# Designing a minibinder for a rhodanese-like protein

The target is a rhodanese-like domain-containing protein from Bacteroidales.

Target sequence: MKRLRNYFVMLTVAILALFGTSCSSDDSEELGPFVEYTEAQTFYDTYTSYKGAKALIDTREKSKYDAGHLEGADNMPADIYNTSDDNAQWSKDLLAKYPTNTCLFFYGTTSFQMTKAVAGRASRIGYGKENSRIYSKGYDALKSVWK

Starting binder: LSALEGMKFDVDDDQKRELVFQFQQYLVRLIRRAVEEGKSKEEIKELVREAAREFIETVRRFGINLDEYIKRLKKNQLEKEVERLYRKYKKRLQ

Predicted structure:
């Protein structure tokens, strides 16, 4: 049996296509707000030069975090099971760890929409757009620039 | 898409959570469209149940076990979310 790890996006599209969903649909829900970075060096430079309260947050599963993560990152695996921003345990845990004036720098897995979803959630529960920053291309690209 | 028939996917925990998230986003869009089409709350609940059944069957055909994650999506919470979204999108039409 052939393993298709590199085709996860295609798998998602294939499954959802059975329900008649269009990629260009005007039915799309905004995941934000957040500040998105697509260049690893810019994300790194912004984080390292940021002068206020800040946190680096790895949204991947614990086993991946334990196998290797960016120096200084806290692990908060993305939690999508509760659609209510305020009632989600992930939100309560975040607010318990970091005051809302903390600038949060999120990263996760390349192309994952759930990483964007939790960054947007953080913005909406009190941190605000400017304190919710996401690198959307994933851990593997970041580790090449992170000390 | 018929090229994927019979294929099995080795997915990890992050990928399972992402699949569930993508399906949740699909359900939100389904509910919004159904409200805009004038369907009743009960009709929408049935559409959601059917979509969820089809999703579960489809991922299982690809060899993906989501039982742990389905258990976390409590039945009562799903129906409460349908009602919440119904009221939200009904209000937007007014």
């Amino acid at each position: 049996m052939k393993r298709l790890r590199n085709y996860f996006v295609m798998l998602t599209v294939a499954i959802l296509a059975l329900f008649g969903t269009s990629c260009s649909s005007d039915d799309s829900e905004e995941l934000g707000p957040f500040v998105e970075y697509t260049e690893a060096q810019t994300f790194y430079d912004t984080y390292t030069s940021y002068k206020g309260a800040k946190a680096l947050i790895d949204t991947r599963e614990k086993s991946k975090y334990d196998a290797g993560h960016l120096e200084g990152a806290d692990n908060m695996p993305a939690d999508i099971y509760n659609t209510s921003d305020d009632n989600a345990q992930w939100s309560k845990d975040l607010l318990a760890k970091y005051p809302t004036n903390t600038c949060l720098f999120f990263y996760g897995t390349t192309s994952f929409q759930m990483t964007k979803a939790v960054a947007g959630r953080a913005s909406r529960i009190g941190y605000g757009k400017e304190n919710s920053r996401i690198y959307s291309k994933g851990y593997d690209a970041l580790k090449s620039v992170w000390k | 898409l018929s090229a994927l028939e019979g294929m099995k996917f080795d997915v990890d925990d992050d990928q399972k959570r992402e699949l569930v998230f993508q399906f949740q986003q699909y359900l939100v869009r389904l509910i919004r469209r159904a409200v805009e089409e004038g369907k009743s709350k009960e009709e929408i609940k049935e559409l959601v149940r059917e979509a969820a059944r089809e999703f579960i069957e489809t991922v299982r055909r690809f060899g993906i076990n989501l039982d742990e994650y389905i258990k976390r999506l409590k039945k009562n919470q799903l129906e409460k979310e349908v009602e919440r979204l119904y009221r939200k999108y009904k209000k937007r039409l007014q």

All structures and binding effects here are computed predictions, not measurements.

## Step 1: D14->E

Binder D14, in helix 1, contacts target R60, E61, F112 and M114 and forms a salt bridge with K64. What does a longer acid do?

Prediction: Computed binding holds level, and the start remains the running best. E14 keeps the salt bridge and adds a hydrogen bond to target T109, but binder R17 loses its bond to target A78's backbone, perhaps offsetting this.

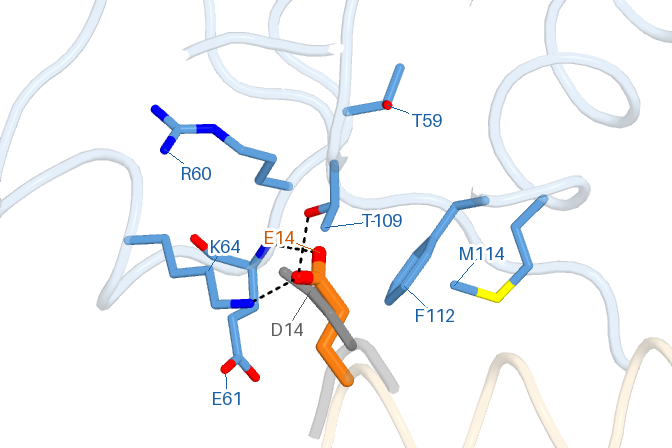
D14->E, with the old side chain gray, the new one orange, and target residues including E61, K64 and T109 blue. Dashes in these pictures mark polar contacts in a single prediction; the discussion ignores those that don't recur across predictions.

## Step 2: F23->W

Binder F23, in helix 1, rests against target F19. Does a larger ring matter?

Prediction: The modelled interface is about as good, and the change is dropped. Tryptophan meets the same F19 and finds no additional partner.

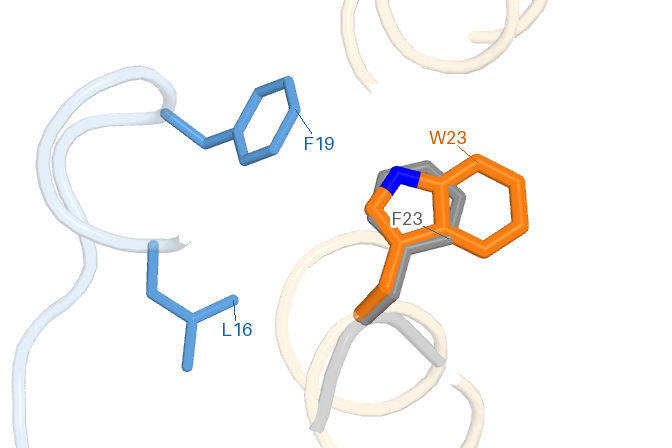
F23->W beside target L16 and F19.

## Step 3: R61->L

Binder R61, in helix 2, has no steady target contact. What happens when it becomes hydrophobic?

Prediction: There is no clear gain or loss, so R61 stays. Leucine makes no lasting contact either, although the pose shifts and binder Q15 and E18 leave target F8.

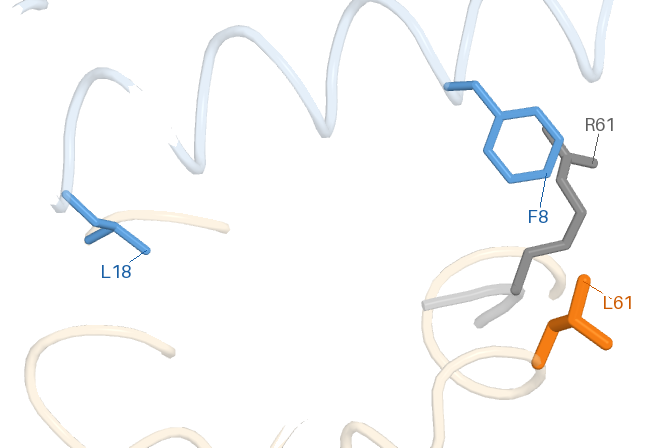
R61->L with target F8 and L18.

## Step 4: Y26->W

Binder Y26, in helix 1, lies against target L16, F19 and T21 and hydrogen-bonds to F19's backbone. How does tryptophan compare?

Prediction: Computed binding is essentially unchanged, and Y26 stays. W26 covers the same residues and bonds to T21 instead, apparently an even trade.

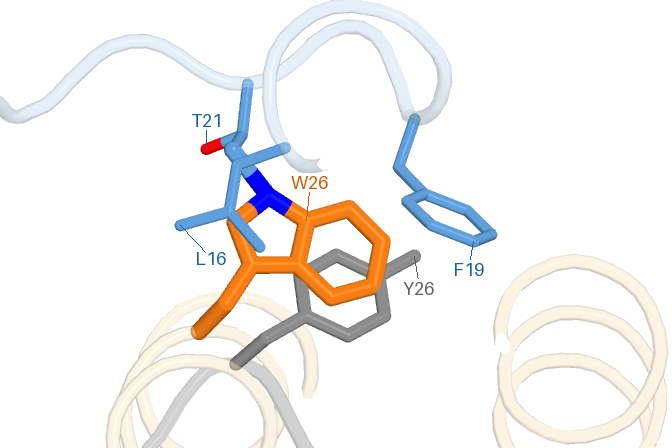
Y26->W among target L16, F19 and T21.

## Step 5: D12->P/F62->Y

Binder D12, in the loop before helix 1, pairs with target K64, while F62 in helix 2 touches target L11 and I15. What follows from replacing both?

Prediction: A large predicted loss rules out the pair. The model cannot place the binder reliably. Proline removes a charge and constrains the loop, and tyrosine brings a hydroxyl to a greasy patch; either could be responsible.

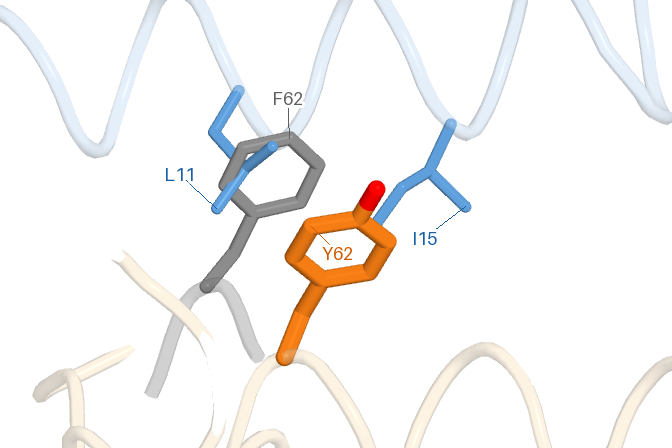
F62->Y with target L11 and I15.

## Step 6: K8->D/D14->Q

Binder loop residue K8 touches target M1, and D14 bridges to target K64. What if one charge is reversed and the other removed?

Prediction: Computed binding goes down, and neither change is kept. D8 only grazes target L4. Q14 bonds to the backbone of target T59 and E61 but cannot form the salt bridge, which may contribute, though the two effects cannot be separated.

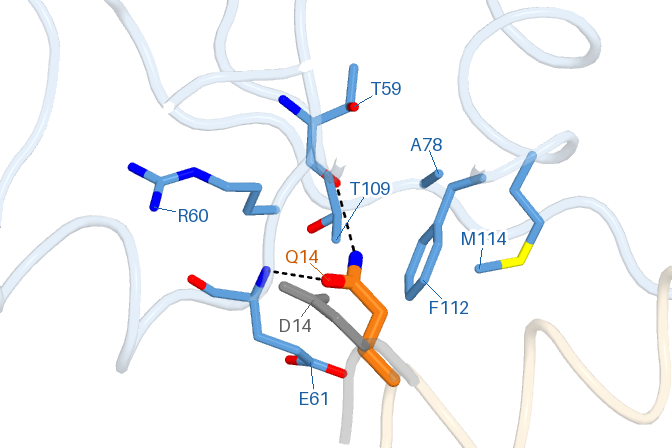
D14->Q near target T59, R60, E61 and F112.

## Step 7: K8->I

Binder K8 still touches target M1. How does a branched hydrophobic residue fare there?

Prediction: The result is roughly a tie, leaving the running best in place. I8 has no steady partner, suggesting that the M1 contact is worth little.

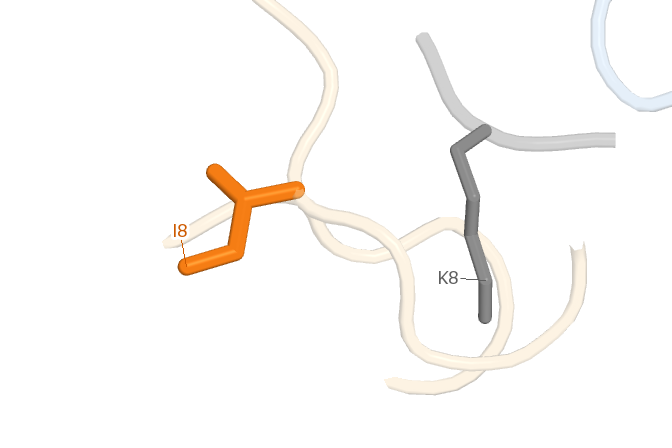
K8->I, with the old binder overlaid on the new pose and no target residue close enough to draw.

## Step 8: Q24->R

Binder Q24, in helix 1, hydrogen-bonds to the backbone of target I80. What does a longer, positive side chain do?

Prediction: The modelled interface improves, making this the running best. The pose shifts, and R24 bonds to the backbone of target D79 and N82 while lying against Y81 and T83. Arginine's reach and multiple donors probably suit this loop's carbonyls, outweighing the nearby positive charge of target R121 and the loss of binder D14's salt bridge.

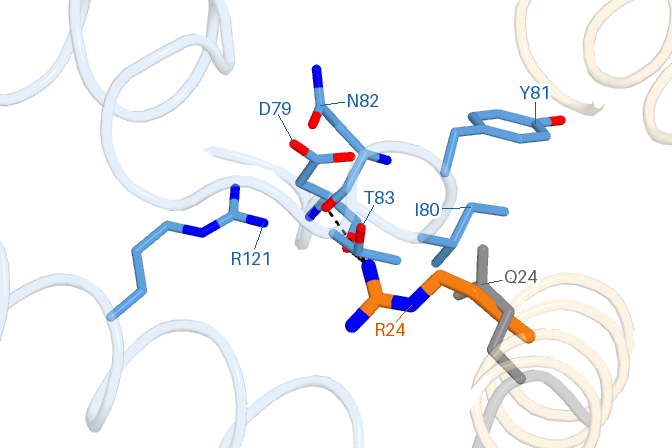
Q24->R with target D79 through T83 and R121.

## Step 9: E18->K/L73->F

Binder E18, in helix 1, sits against target F112, Q113 and M114, bonding to the backbone of the last two. L73, in helix 3, touches target Y81. What do a charge reversal and an aromatic ring bring?

Prediction: Computed binding falls sharply, and both are discarded. F73 still meets Y81, but K18 merely brushes target S111 and M114. Lysine cannot accept backbone hydrogen bonds, making it the likelier cause, though it is not tested alone.

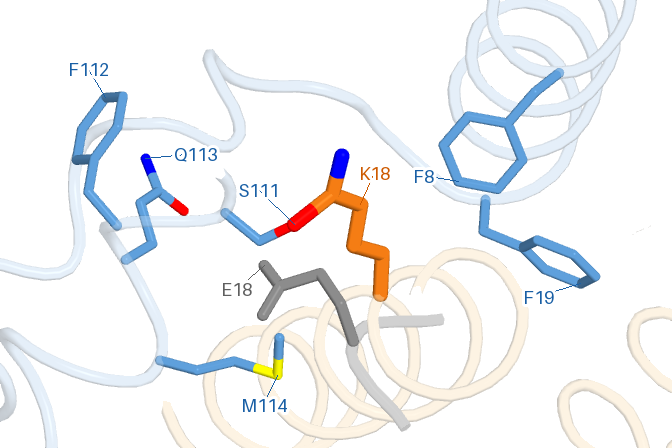
E18->K near target S111, F112, Q113 and M114.

## Step 10: E18->L

Binder E18 both packs and hydrogen-bonds at target Q113 and M114. What happens with a purely hydrophobic side chain?

Prediction: The predicted loss is large, so E18 stays. Leucine touches only target S111, and binder D14 loses its hold on target E61. The carboxylate probably anchors this region by accepting bonds from backbone NH groups.

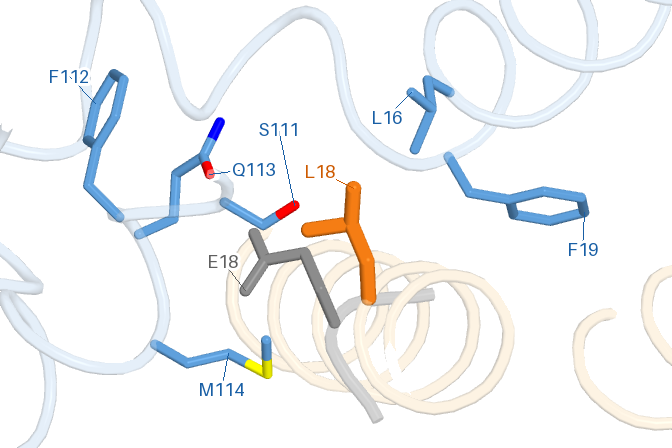
E18->L near target S111 through M114.

## Step 11: V48->I/K80->N

Neither binder V48, in helix 2, nor K80, in helix 3, steadily touches the target. Does changing them register?

Prediction: Computed binding goes up, and both changes join R24 in the running best. Neither new residue contacts the target. Elsewhere, binder V11 meets target F8, and N76 replaces Y69 in bonding to target Y81's backbone. The effect seems indirect and cannot be assigned to either change.

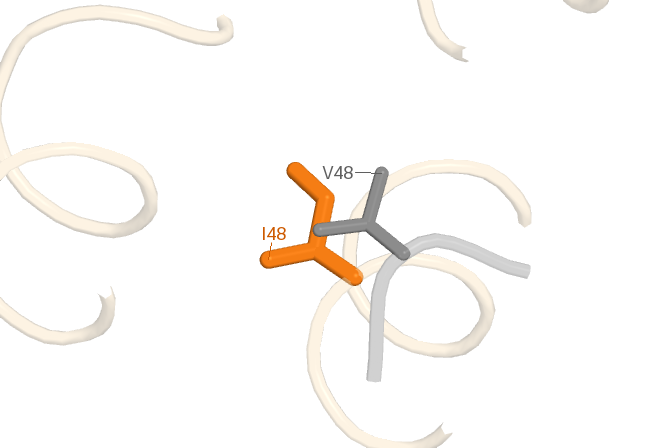
V48->I, with no target residue near enough to show.

## Step 12: D14->E

Binder D14 now touches target R60 and E61 and bonds to E61's backbone. How does glutamate fare in this setting?

Prediction: The modelled interface deteriorates greatly, and D14 stays. E14 gains target K64, T109 and F112, but binder R17 and R24 lose their backbone bonds to target A78 and D79. Unlike in step 1, R24's grip is at stake, which may explain the difference.

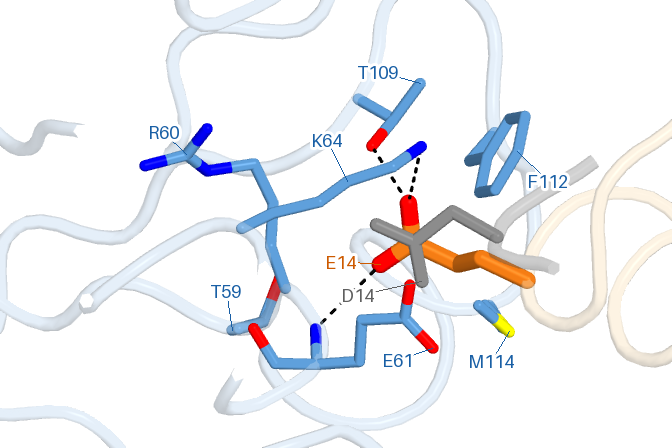
D14->E with target R60, E61, K64, T109 and F112.

## Step 13: E18->M

Binder E18 touches target F8 as well as F112 through M114, with its two backbone bonds intact. What about flexible methionine?

Prediction: Computed binding drops steeply, and the change is rejected. M18 touches target F8 and S111 but makes neither bond. As with lysine and leucine, binder D14 lets go of target E61, supporting an anchoring role for the carboxylate.

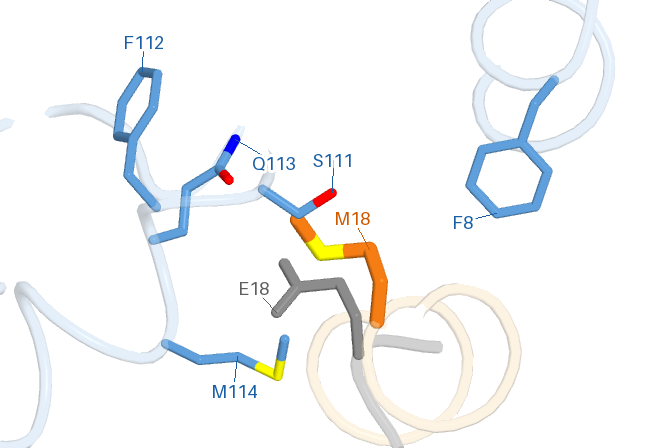
E18->M with target F8 and S111 through M114.

## Step 14: D14->E/R72->K

Binder D14 sits at target R60 and E61, and R72, in helix 3, leans on target Y81. How do two charge-preserving swaps combine?

Prediction: They bring a large predicted loss and are set aside. K72 keeps Y81 and E14 reaches target T109, but binder R24 again loses its bond to target D79. Step 12 suggests that E14 could suffice to cause this.

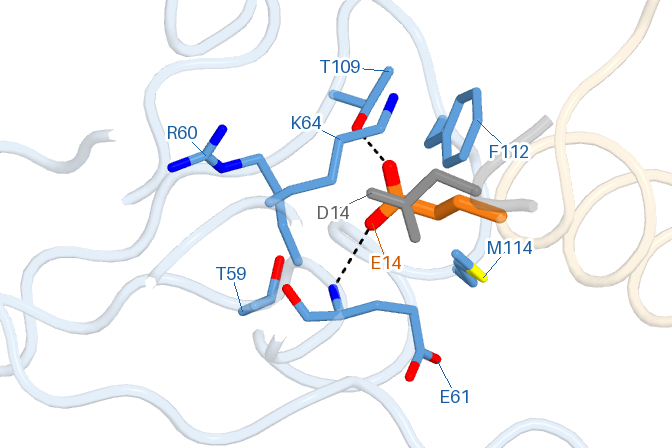
D14->E beside target R60, E61, T109 and F112.

## Step 15: E81->I

Binder E81, in helix 3, hydrogen-bonds to target T83. What does a nonpolar replacement do?

Prediction: The modelled interface deteriorates markedly, so E81 stays. Isoleucine touches T83 but cannot bond to it. The pose shifts, and binder V11 and Q15 lose target F8 and F112, respectively, suggesting that the bond helps position the binder.

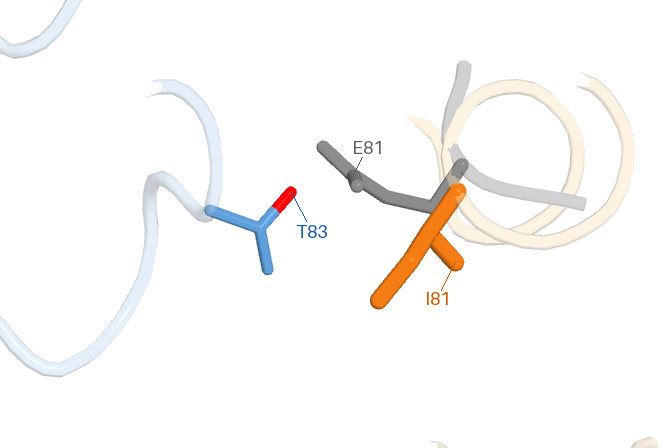
E81->I at target T83, with the old binder overlaid on the new pose.

## Step 16: V11->L/D14->E

Binder loop residue V11 touches target F8, while D14 holds target R60 and E61. What if both grow by one carbon?

Prediction: Computed binding barely moves, and the running best stands. The new leucine reaches target L11 as well as F8, and E14 adds target F112 and M114. Binder R24 keeps its D79 bond this time. Leucine seems to offset the cost of E14, though the contacts leave the mechanism unclear.

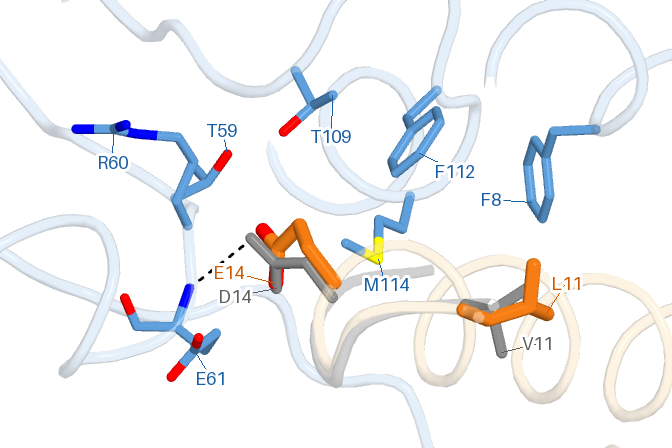
V11->L/D14->E with target F8, R60, E61, F112 and M114.

## Step 17: Q15->Y/R24->S

In helix 1, binder Q15 touches target F8 and F112, and R24 grips the target's D79 to T83 loop. What comes of enlarging one and shrinking the other?

Prediction: Computed binding goes down, and the pair is dropped. Y15 adds contact with target L11 and hydrogen bonds to T12, while S24 hardly reaches target I80. Given step 8, losing arginine is the likelier cause, though neither change is isolated.

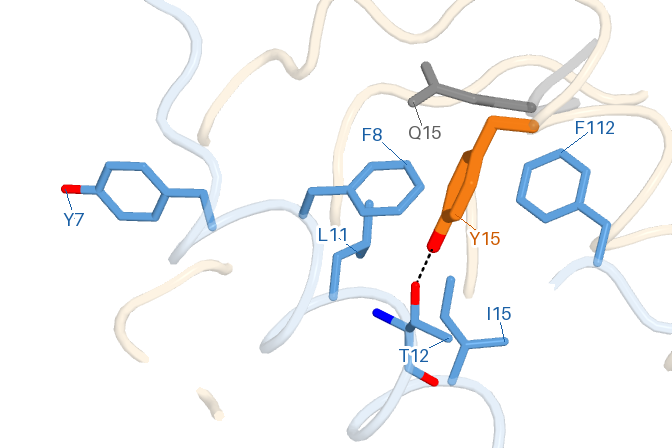
Q15->Y among target F8, L11, T12 and F112.

## What this target wants from a binder

The best design overall comes from step 11 and carries Q24->R/V48->I/K80->N, a large predicted gain over the start.

Final binder: LSALEGMKFDVDDDQKRELVFQFRQYLVRLIRRAVEEGKSKEEIKELIREAAREFIETVRRFGINLDEYIKRLKKNQLENEVERLYRKYKKRLQ

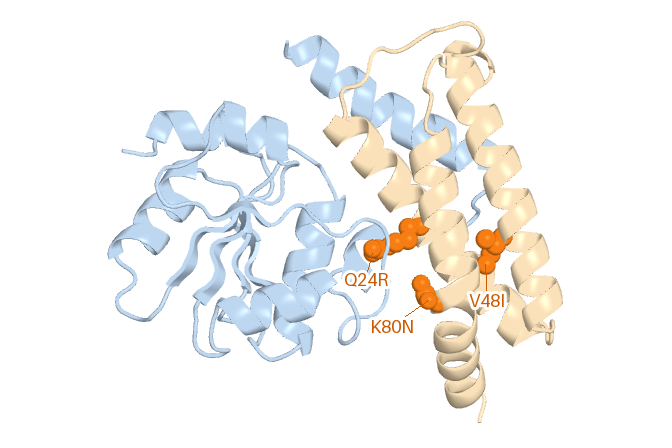
The final complex, with the target pale blue, the binder pale orange and the changed side chains as orange spheres.

The predictions favor side chains that hydrogen-bond to the target's backbone: binder E18 at target Q113 and M114, and binder R24 at target D79 and N82. They also favor the short acid D14 beside target R60 and E61, and a hydrogen-bonding residue such as E81 facing target T83. Binder I48 and N80 are favored as a pair, despite making no direct contact.

Around these anchors, the models retain hydrophobic packing. Binder F21 covers target I80, M114 and A117, while binder F23, Y26, F55 and F62 line the target helix bearing L11, I15 and F19. Tryptophan at binder position 23 or 26 offers no predicted advantage.

The predictions argue against nonpolar or positive residues at binder position 18, isoleucine at 81, the D12->P/F62->Y pair, and added contacts that come at the expense of R24's backbone bonds.